# Mutating a minibinder against an anti-sigma factor antagonist

The target is an anti-sigma factor antagonist from Kitasatospora sp. SolWspMP-SS2h.

Target sequence: MPPTAPSDPDPADALRITPLDPSGPVRVVRLEGDLDFHTAPRLQYALAAATGAGVHALVLELSELAFCDSVGLQALITACLTTGTGSIPAELAAPPTHLRHLIELSGLERLFTIHDTAPGTTA

Starting binder: MSKQELLRKVLKALRKYNKENIKIYEKAYEEYIKKGHKELYRELKIQYSKEPIEKLIEELKKIRKSQ

In silico complex, binder last:
Amino acid sequence: MPPTAPSDPDPADALRITPLDPSGPVRVVRLEGDLDFHTAPRLQYALAAATGAGVHALVLELSELAFCDSVGLQALITACLTTGTGSIPAELAAPPTHLRHLIELSGLERLFTIHDTAPGTTA
Amino acid sequence: MSKQELLRKVLKALRKYNKENIKIYEKAYEEYIKKGHKELYRELKIQYSKEPIEKLIEELKKIRKSQ
Repeated sequence: MPPTAPSDPDPADALRITPLDPSGPVRVVRLEGDLDFHTAPRLQYALAAATGAGVHALVLELSELAFCDSVGLQALITACLTTGTGSIPAELAAPPTHLRHLIELSGLERLFTIHDTAPGTTA
Repeated sequence: MSKQELLRKVLKALRKYNKENIKIYEKAYEEYIKKGHKELYRELKIQYSKEPIEKLIEELKKIRKSQ
């Protein structure tokens, strides 16, 4: 049997990561669902995979991020300071109201570059 | 306060609450096993996380005020 219950999907599957702009120098990646202890490693892997030759900027599109706790917030901060390989800090776009509140109430906006919409598109 | 000092204090606070999050996941998972529903696990996780997230916000506000 898997380490989770037989009918339970892997908790790491609670985060969906979708490339929105797979070509060009700005890579936009949408995060949907939950960013937490179980899913943060998926984010780390996806960011490493998204940063390669020719990438100048990495943007995390957050409009569909439903849940983010302290582990999730730490993962976002780490991504925005540096990606492991590639040395391209991520920027955030379209954080949902609950994450925007967490950032604003906590005074954390100085740690992030935050856009209202995903950059690299004319919007 | 410098960006580096803010980061250091914020990461210290997050580390403290990360241990609470592990307990929340374990508690929600145990109740899920008893009842066998994916939605219940996620709902319990979110429900149990509300108060710790509010406490984290209050801790981070204190870091902000110490500027």

All structures and binding outcomes here are computed predictions, not assay measurements.

## Candidate 1

Relative to the starting design, L11Q/I46L makes a far poorer predicted binder. Originally, L11 in binder helix 1 rests against target Q74, and I46 in helix 2 against target F67. Glutamine adds polarity and leucine moves a branch point, so either could disturb packing, but the variant cannot be placed reliably. The starting design remains the current lead.

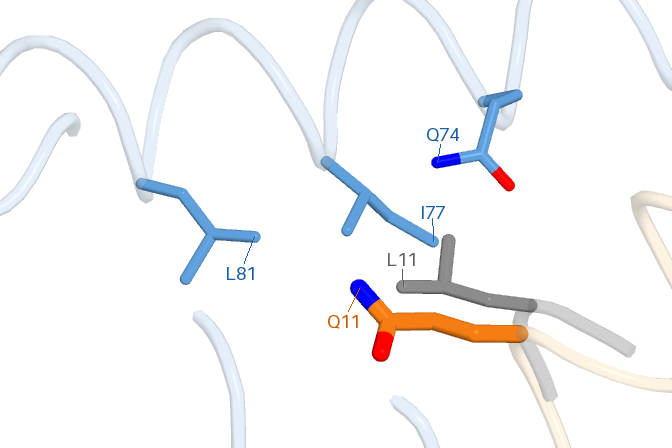
L11Q near target Q74, I77 and L81, with the old side chain gray, the new one orange and target residues blue. The close-ups each come from a single predicted structure, whose polar contacts are dashed; a bond that most other predictions lack is treated as absent in the text.

## Candidate 2

N21L/K61E greatly weakens the predicted association. In the lead, N21 hydrogen-bonds to target D69 and S70, and K61 lies against target L105. Leucine cannot form those bonds, and glutamate reverses a charge. Either might matter; the variant's placement is uncertain, and it is discarded.

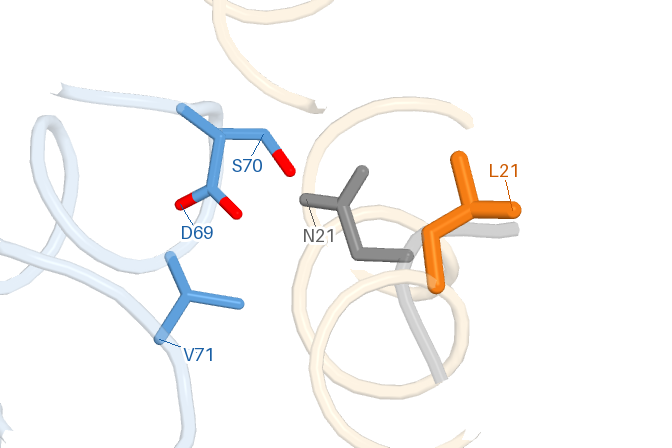
N21L, overlaid on the lead's pose, near target D69, S70 and V71.

## Candidate 3

The K38V/R64K variant is predicted to bind about as tightly as the current lead. In helix 2, K64 keeps arginine's hydrogen bond to the target's E104 backbone and its contact with G107, adding L105 and S106. Binder position 38 trades a glancing contact with target D8 for packing against P9. The rearrangement brings no net benefit, so the lead stands.

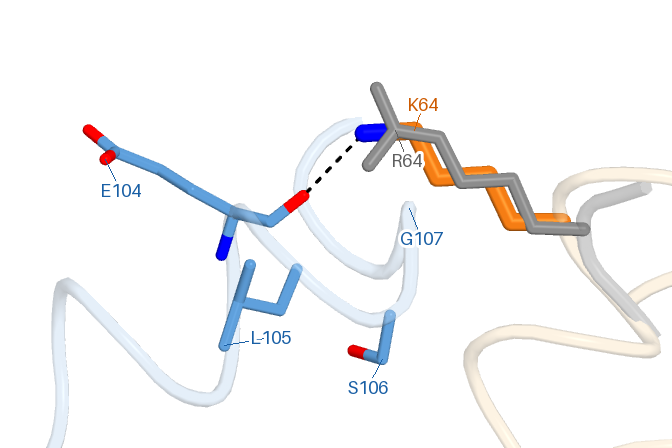
R64K beside target E104, L105, S106 and G107.

## Candidate 4

L6G/Y25M makes a much poorer binder in the prediction. The lead's L6 meets target R110 and L111, while Y25 lies against D36, F37 and H38 and hydrogen-bonds to D69 and the F37 backbone. Glycine removes a side chain and tends to destabilize helices; methionine lacks tyrosine's ring and hydroxyl. Both losses are plausible causes, though no dependable pose emerges. Neither mutation is kept.

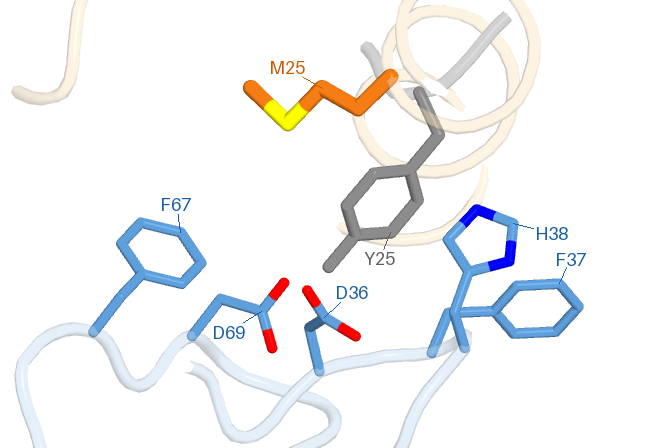
Y25M, superimposed on the lead's pose, among target D36, F37, H38 and D69.

## Candidate 5

Y29L/R42G sharply weakens the modelled association. Binder Y29 only grazes target P3, T4 and A5, whereas R42 forms a salt bridge with target D34. Losing that bridge and placing glycine in helix 2 could explain the result, but Y29L may contribute, and the variant's position is unresolved. The lead is unchanged.

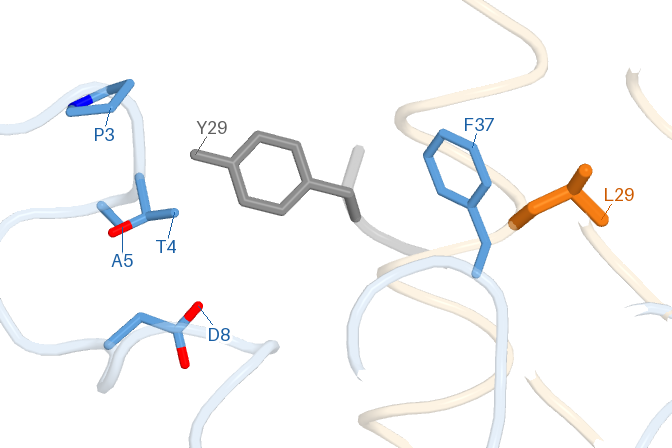
Y29L, overlaid on the lead's pose, near target P3, T4, A5 and F37.

## Candidate 6

The I33R/Y41F variant is expected to bind more tightly than the current lead. I33, in helix 1, has no persistent partner, but arginine reaches target T4 with a hydrogen bond. In helix 2, F41 gives up tyrosine's hydrogen bond to target H38 and only brushes H38 and P11. That bond appears dispensable, although neither mutation can be credited alone. This candidate becomes the lead.

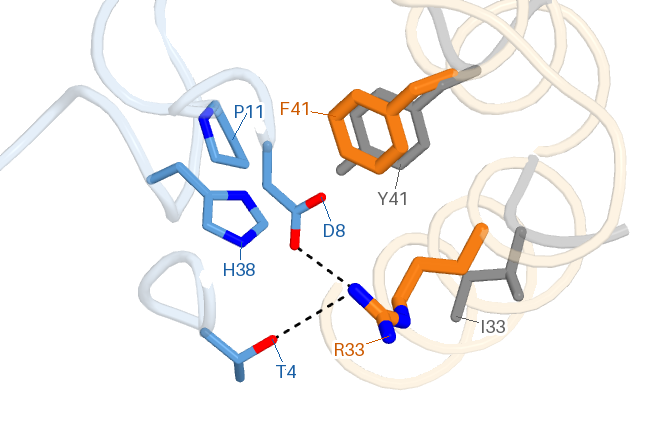
I33R/Y41F with target T4, D8, P11 and H38.

## Candidate 7

L6F/R64K makes a better predicted binder. F6 meets target R110 and L111, as leucine does, while K64 retains G107 but loses S106 and the E104 backbone bond. The larger ring may cover the target's nonpolar surface more fully. R64K's presence in the neutral candidate 3 hints at that reading without proving it. Both mutations are carried forward.

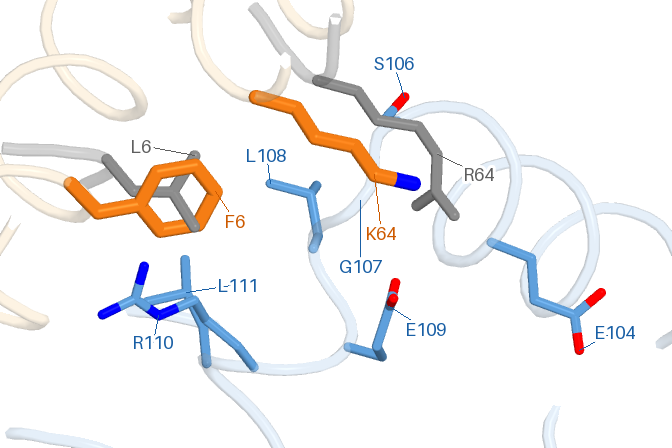
L6F/R64K beside target E104, G107, R110 and L111.

## Candidate 8

Y25R/Q67Y weakens the predicted association. Like tyrosine, binder R25 contacts target F37 and H38, and it adds a salt bridge to D36 and a hydrogen bond to H38. At the binder's C terminus, Y67 loses glutamine's hydrogen bond to target R110. The new polar bonds may not repay that loss or the removal of the ring at 25. The lead stays.

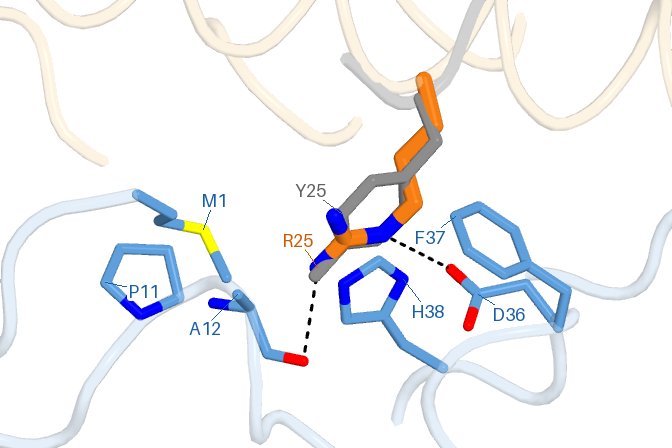
Y25R facing target D36, F37 and H38.

## Candidate 9

The S49Y/L60I variant is predicted to bind less tightly than the current lead. In helix 2, Y49 keeps contact with target F67 and adds a hydrogen bond to D69, while I60 extends from target S106 to L108. Binder Q67 loses its bond to target R110. These contacts do not clearly explain the decline, and the pair is dropped.

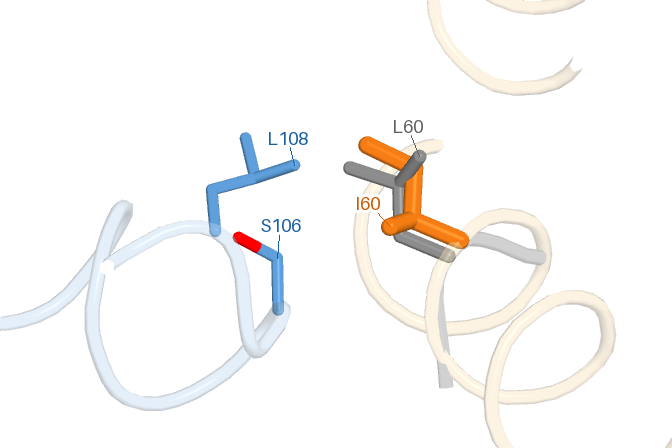
L60I beside target S106 and L108.

## Candidate 10

R33M/L60V makes a better binder in the model. Position 33 stays peripheral, skimming target P9 instead of D8. V60 leaves target S106 for G107 and L108, and the binder shifts: its K3 and Q4 now hydrogen-bond to the target backbone at R110 and C80, respectively, and Q4 meets L81. Some packing by binder F6, L14 and N21 is lost. The shorter valine may permit this new seating, though its effect is not isolated. This is the new lead.

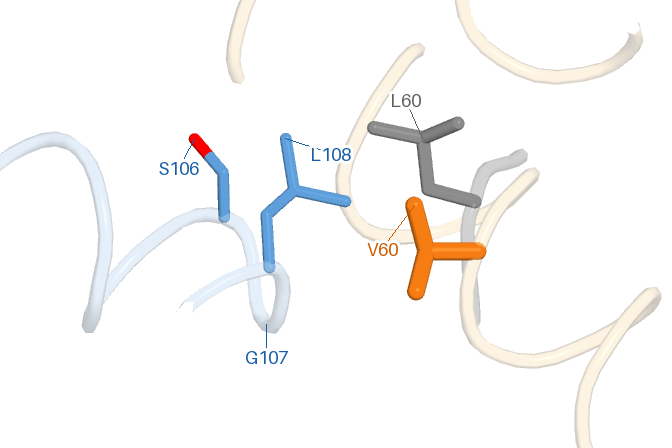
L60V near target S106, G107 and L108, with the old binder overlaid on the new pose.

## Candidate 11

Y32F/V60L weakens the computed association. F32, in helix 1, loses tyrosine's faint contact with target P9. Restored L60 returns to target S106, the binder shifts again, and the recently gained bonds from its K3 and Q4 disappear. The reversal suggests that side-chain size at 60 influences how the whole binder sits. The lead is retained.

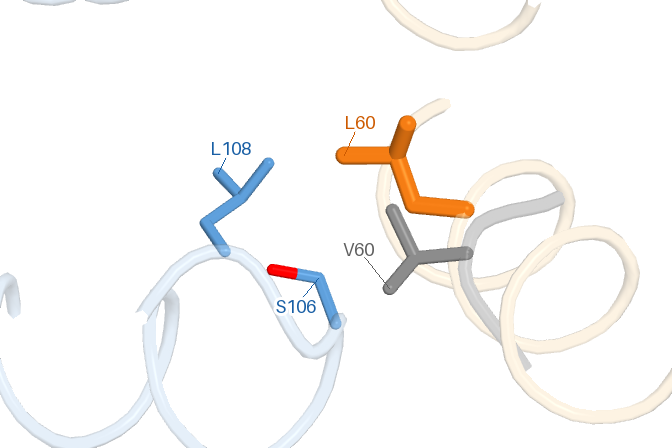
V60L near target S106 and L108, with the old binder superimposed on the new pose.

## Candidate 12

The K38P/I53Q variant is expected to bind far less tightly than the current lead. Binder I53 lies against target S70 and L102; glutamine exchanges this packing for a hydrogen bond to the C68 backbone. P38 scarcely reaches target D8, and proline may distort helix 2. The pose moves, again sacrificing the binder's K3 and Q4 backbone bonds to the target. Either mutation could be responsible, and neither is kept.

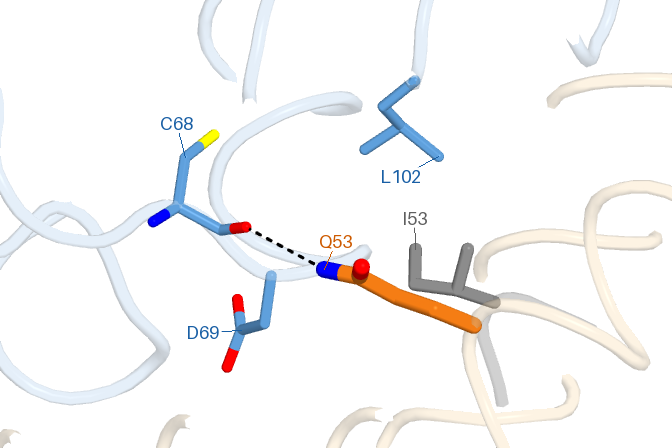
I53Q near target C68, D69 and L102, with the old binder overlaid on the new pose.

## Candidate 13

F6Y/F41Q makes a far poorer predicted binder. The lead's F6 rests on target L111, where an added hydroxyl might lack a partner. F41 hardly meets target H38, but its ring could support the binder's own fold. Both explanations are tentative because the variant has no trustworthy placement. The lead stands.

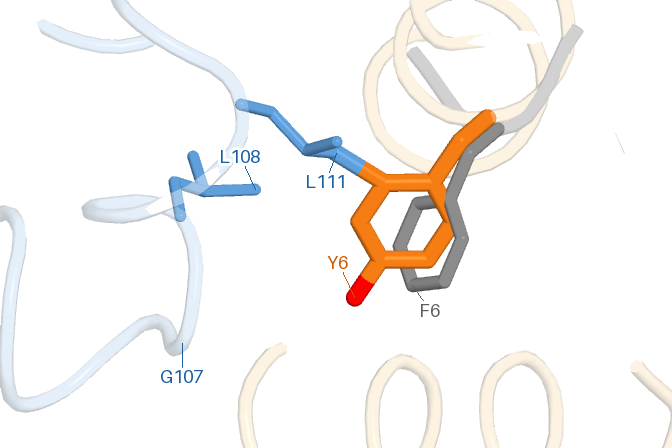
F6Y beside target G107, L108 and L111.

## Candidate 14

N18R/I22F greatly weakens the predicted association. In the middle of helix 1, N18 hydrogen-bonds to target S70 and Q74 and sits against V71, while I22 contacts target F37. Both replacements are bulkier and may crowd this region, and arginine is unlikely to reproduce asparagine's short-range bonds. The variant's pose is uncertain, and it is set aside.

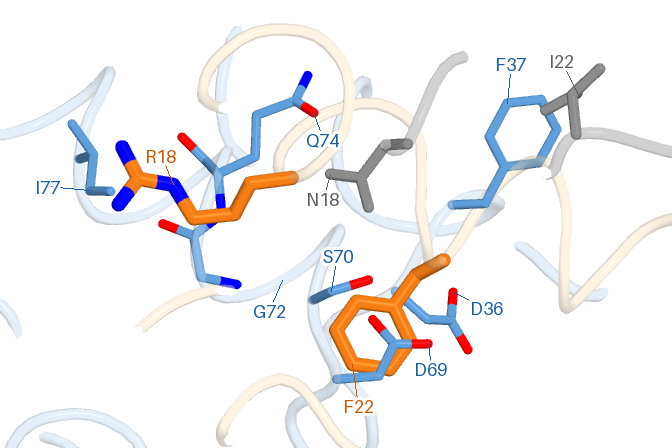
N18R/I22F, overlaid on the lead's pose, near target F37, D69, S70 and Q74.

## Candidate 15

The Y32F/E54K variant is predicted to bind more tightly than the current lead. Neither F32 nor K54, in helix 2, touches the target consistently. Elsewhere, binder Y29 and F41 gain contact with target F37, and I22 moves from F37 to V71. The benefit may be indirect, through charge or helix packing. Since Y32F also appears in candidate 11, V60L becomes the likelier cause of that decline. Both new mutations join the lead.

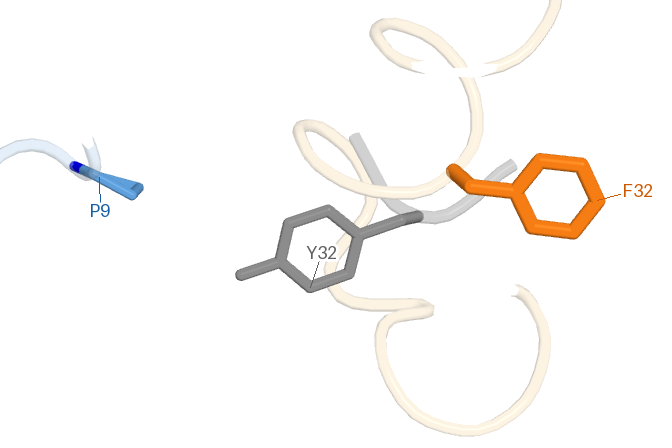
Y32F near target P9.

## Candidate 16

L14S/Y29S makes a much poorer modelled binder. Binder L14 covers target L73 and Q74, but serine reaches only Q74. Y29 spans target P11, F37 and H38, whereas S29 keeps only H38, with a new hydrogen bond. Binder F41 also loses target F37. New polar bonds, including a salt bridge from binder K45 to target D34, apparently cannot replace the lost nonpolar surface. The lead is unchanged.

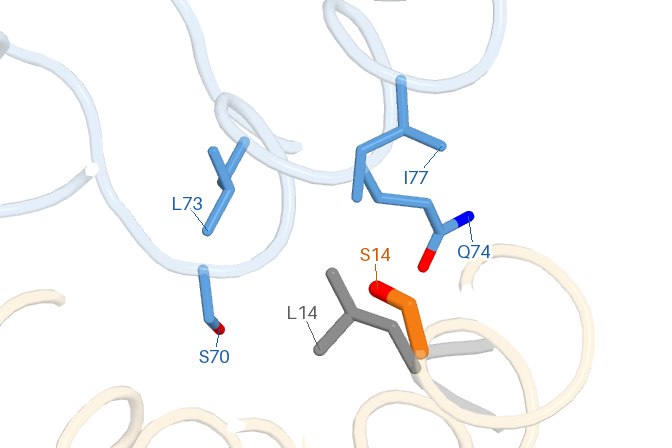
L14S facing target S70, L73, Q74 and I77.

## What the target favors

Candidate 15 is the best design overall, with a confidently modelled interface and far stronger predicted binding than the start. It carries L6F/Y32F/I33M/Y41F/E54K/L60V/R64K.

Final binder: MSKQEFLRKVLKALRKYNKENIKIYEKAYEEFMKKGHKELFRELKIQYSKEPIKKLIEEVKKIKKSQ

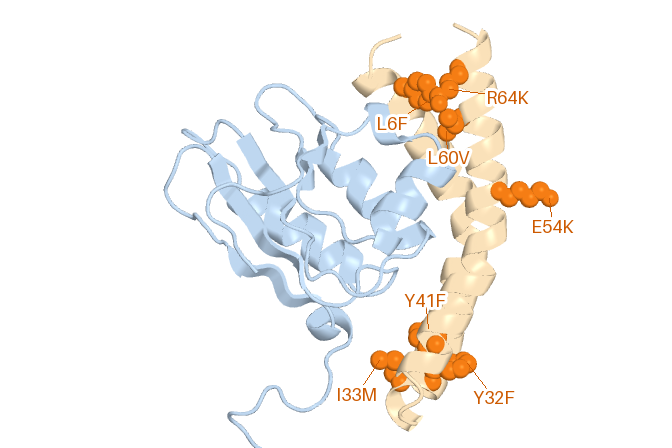
The final complex, with the target pale blue, the binder pale orange and side chains that differ from the start as orange spheres.

Because the mutations come in pairs, preferences at single positions are inferences. The predictions favor a nonpolar face on binder helix 1, with F6, L7, V10, L11 and L14 covering target L73, I77, L81, L108 and L111. They also favor aromatics at binder 25, 29 and 41 around target F37. In helix 2, I46, I53 and I57 supply aliphatic packing against target F67, L102 and L105, respectively, and a compact valine suits position 60 beside target G107.

Polar side chains have specific roles: binder N18 and a small S49 bond to target S70, binder R42 and K45 pair with target D34 and D36, and binder K3 and Q4 hold the target backbone at R110 and C80.

The predictions disfavor glycine or proline in the helices, extra bulk at binder 18, 22, 49 or 60, and trading nonpolar packing for polar side chains, even when the trade creates a hydrogen bond.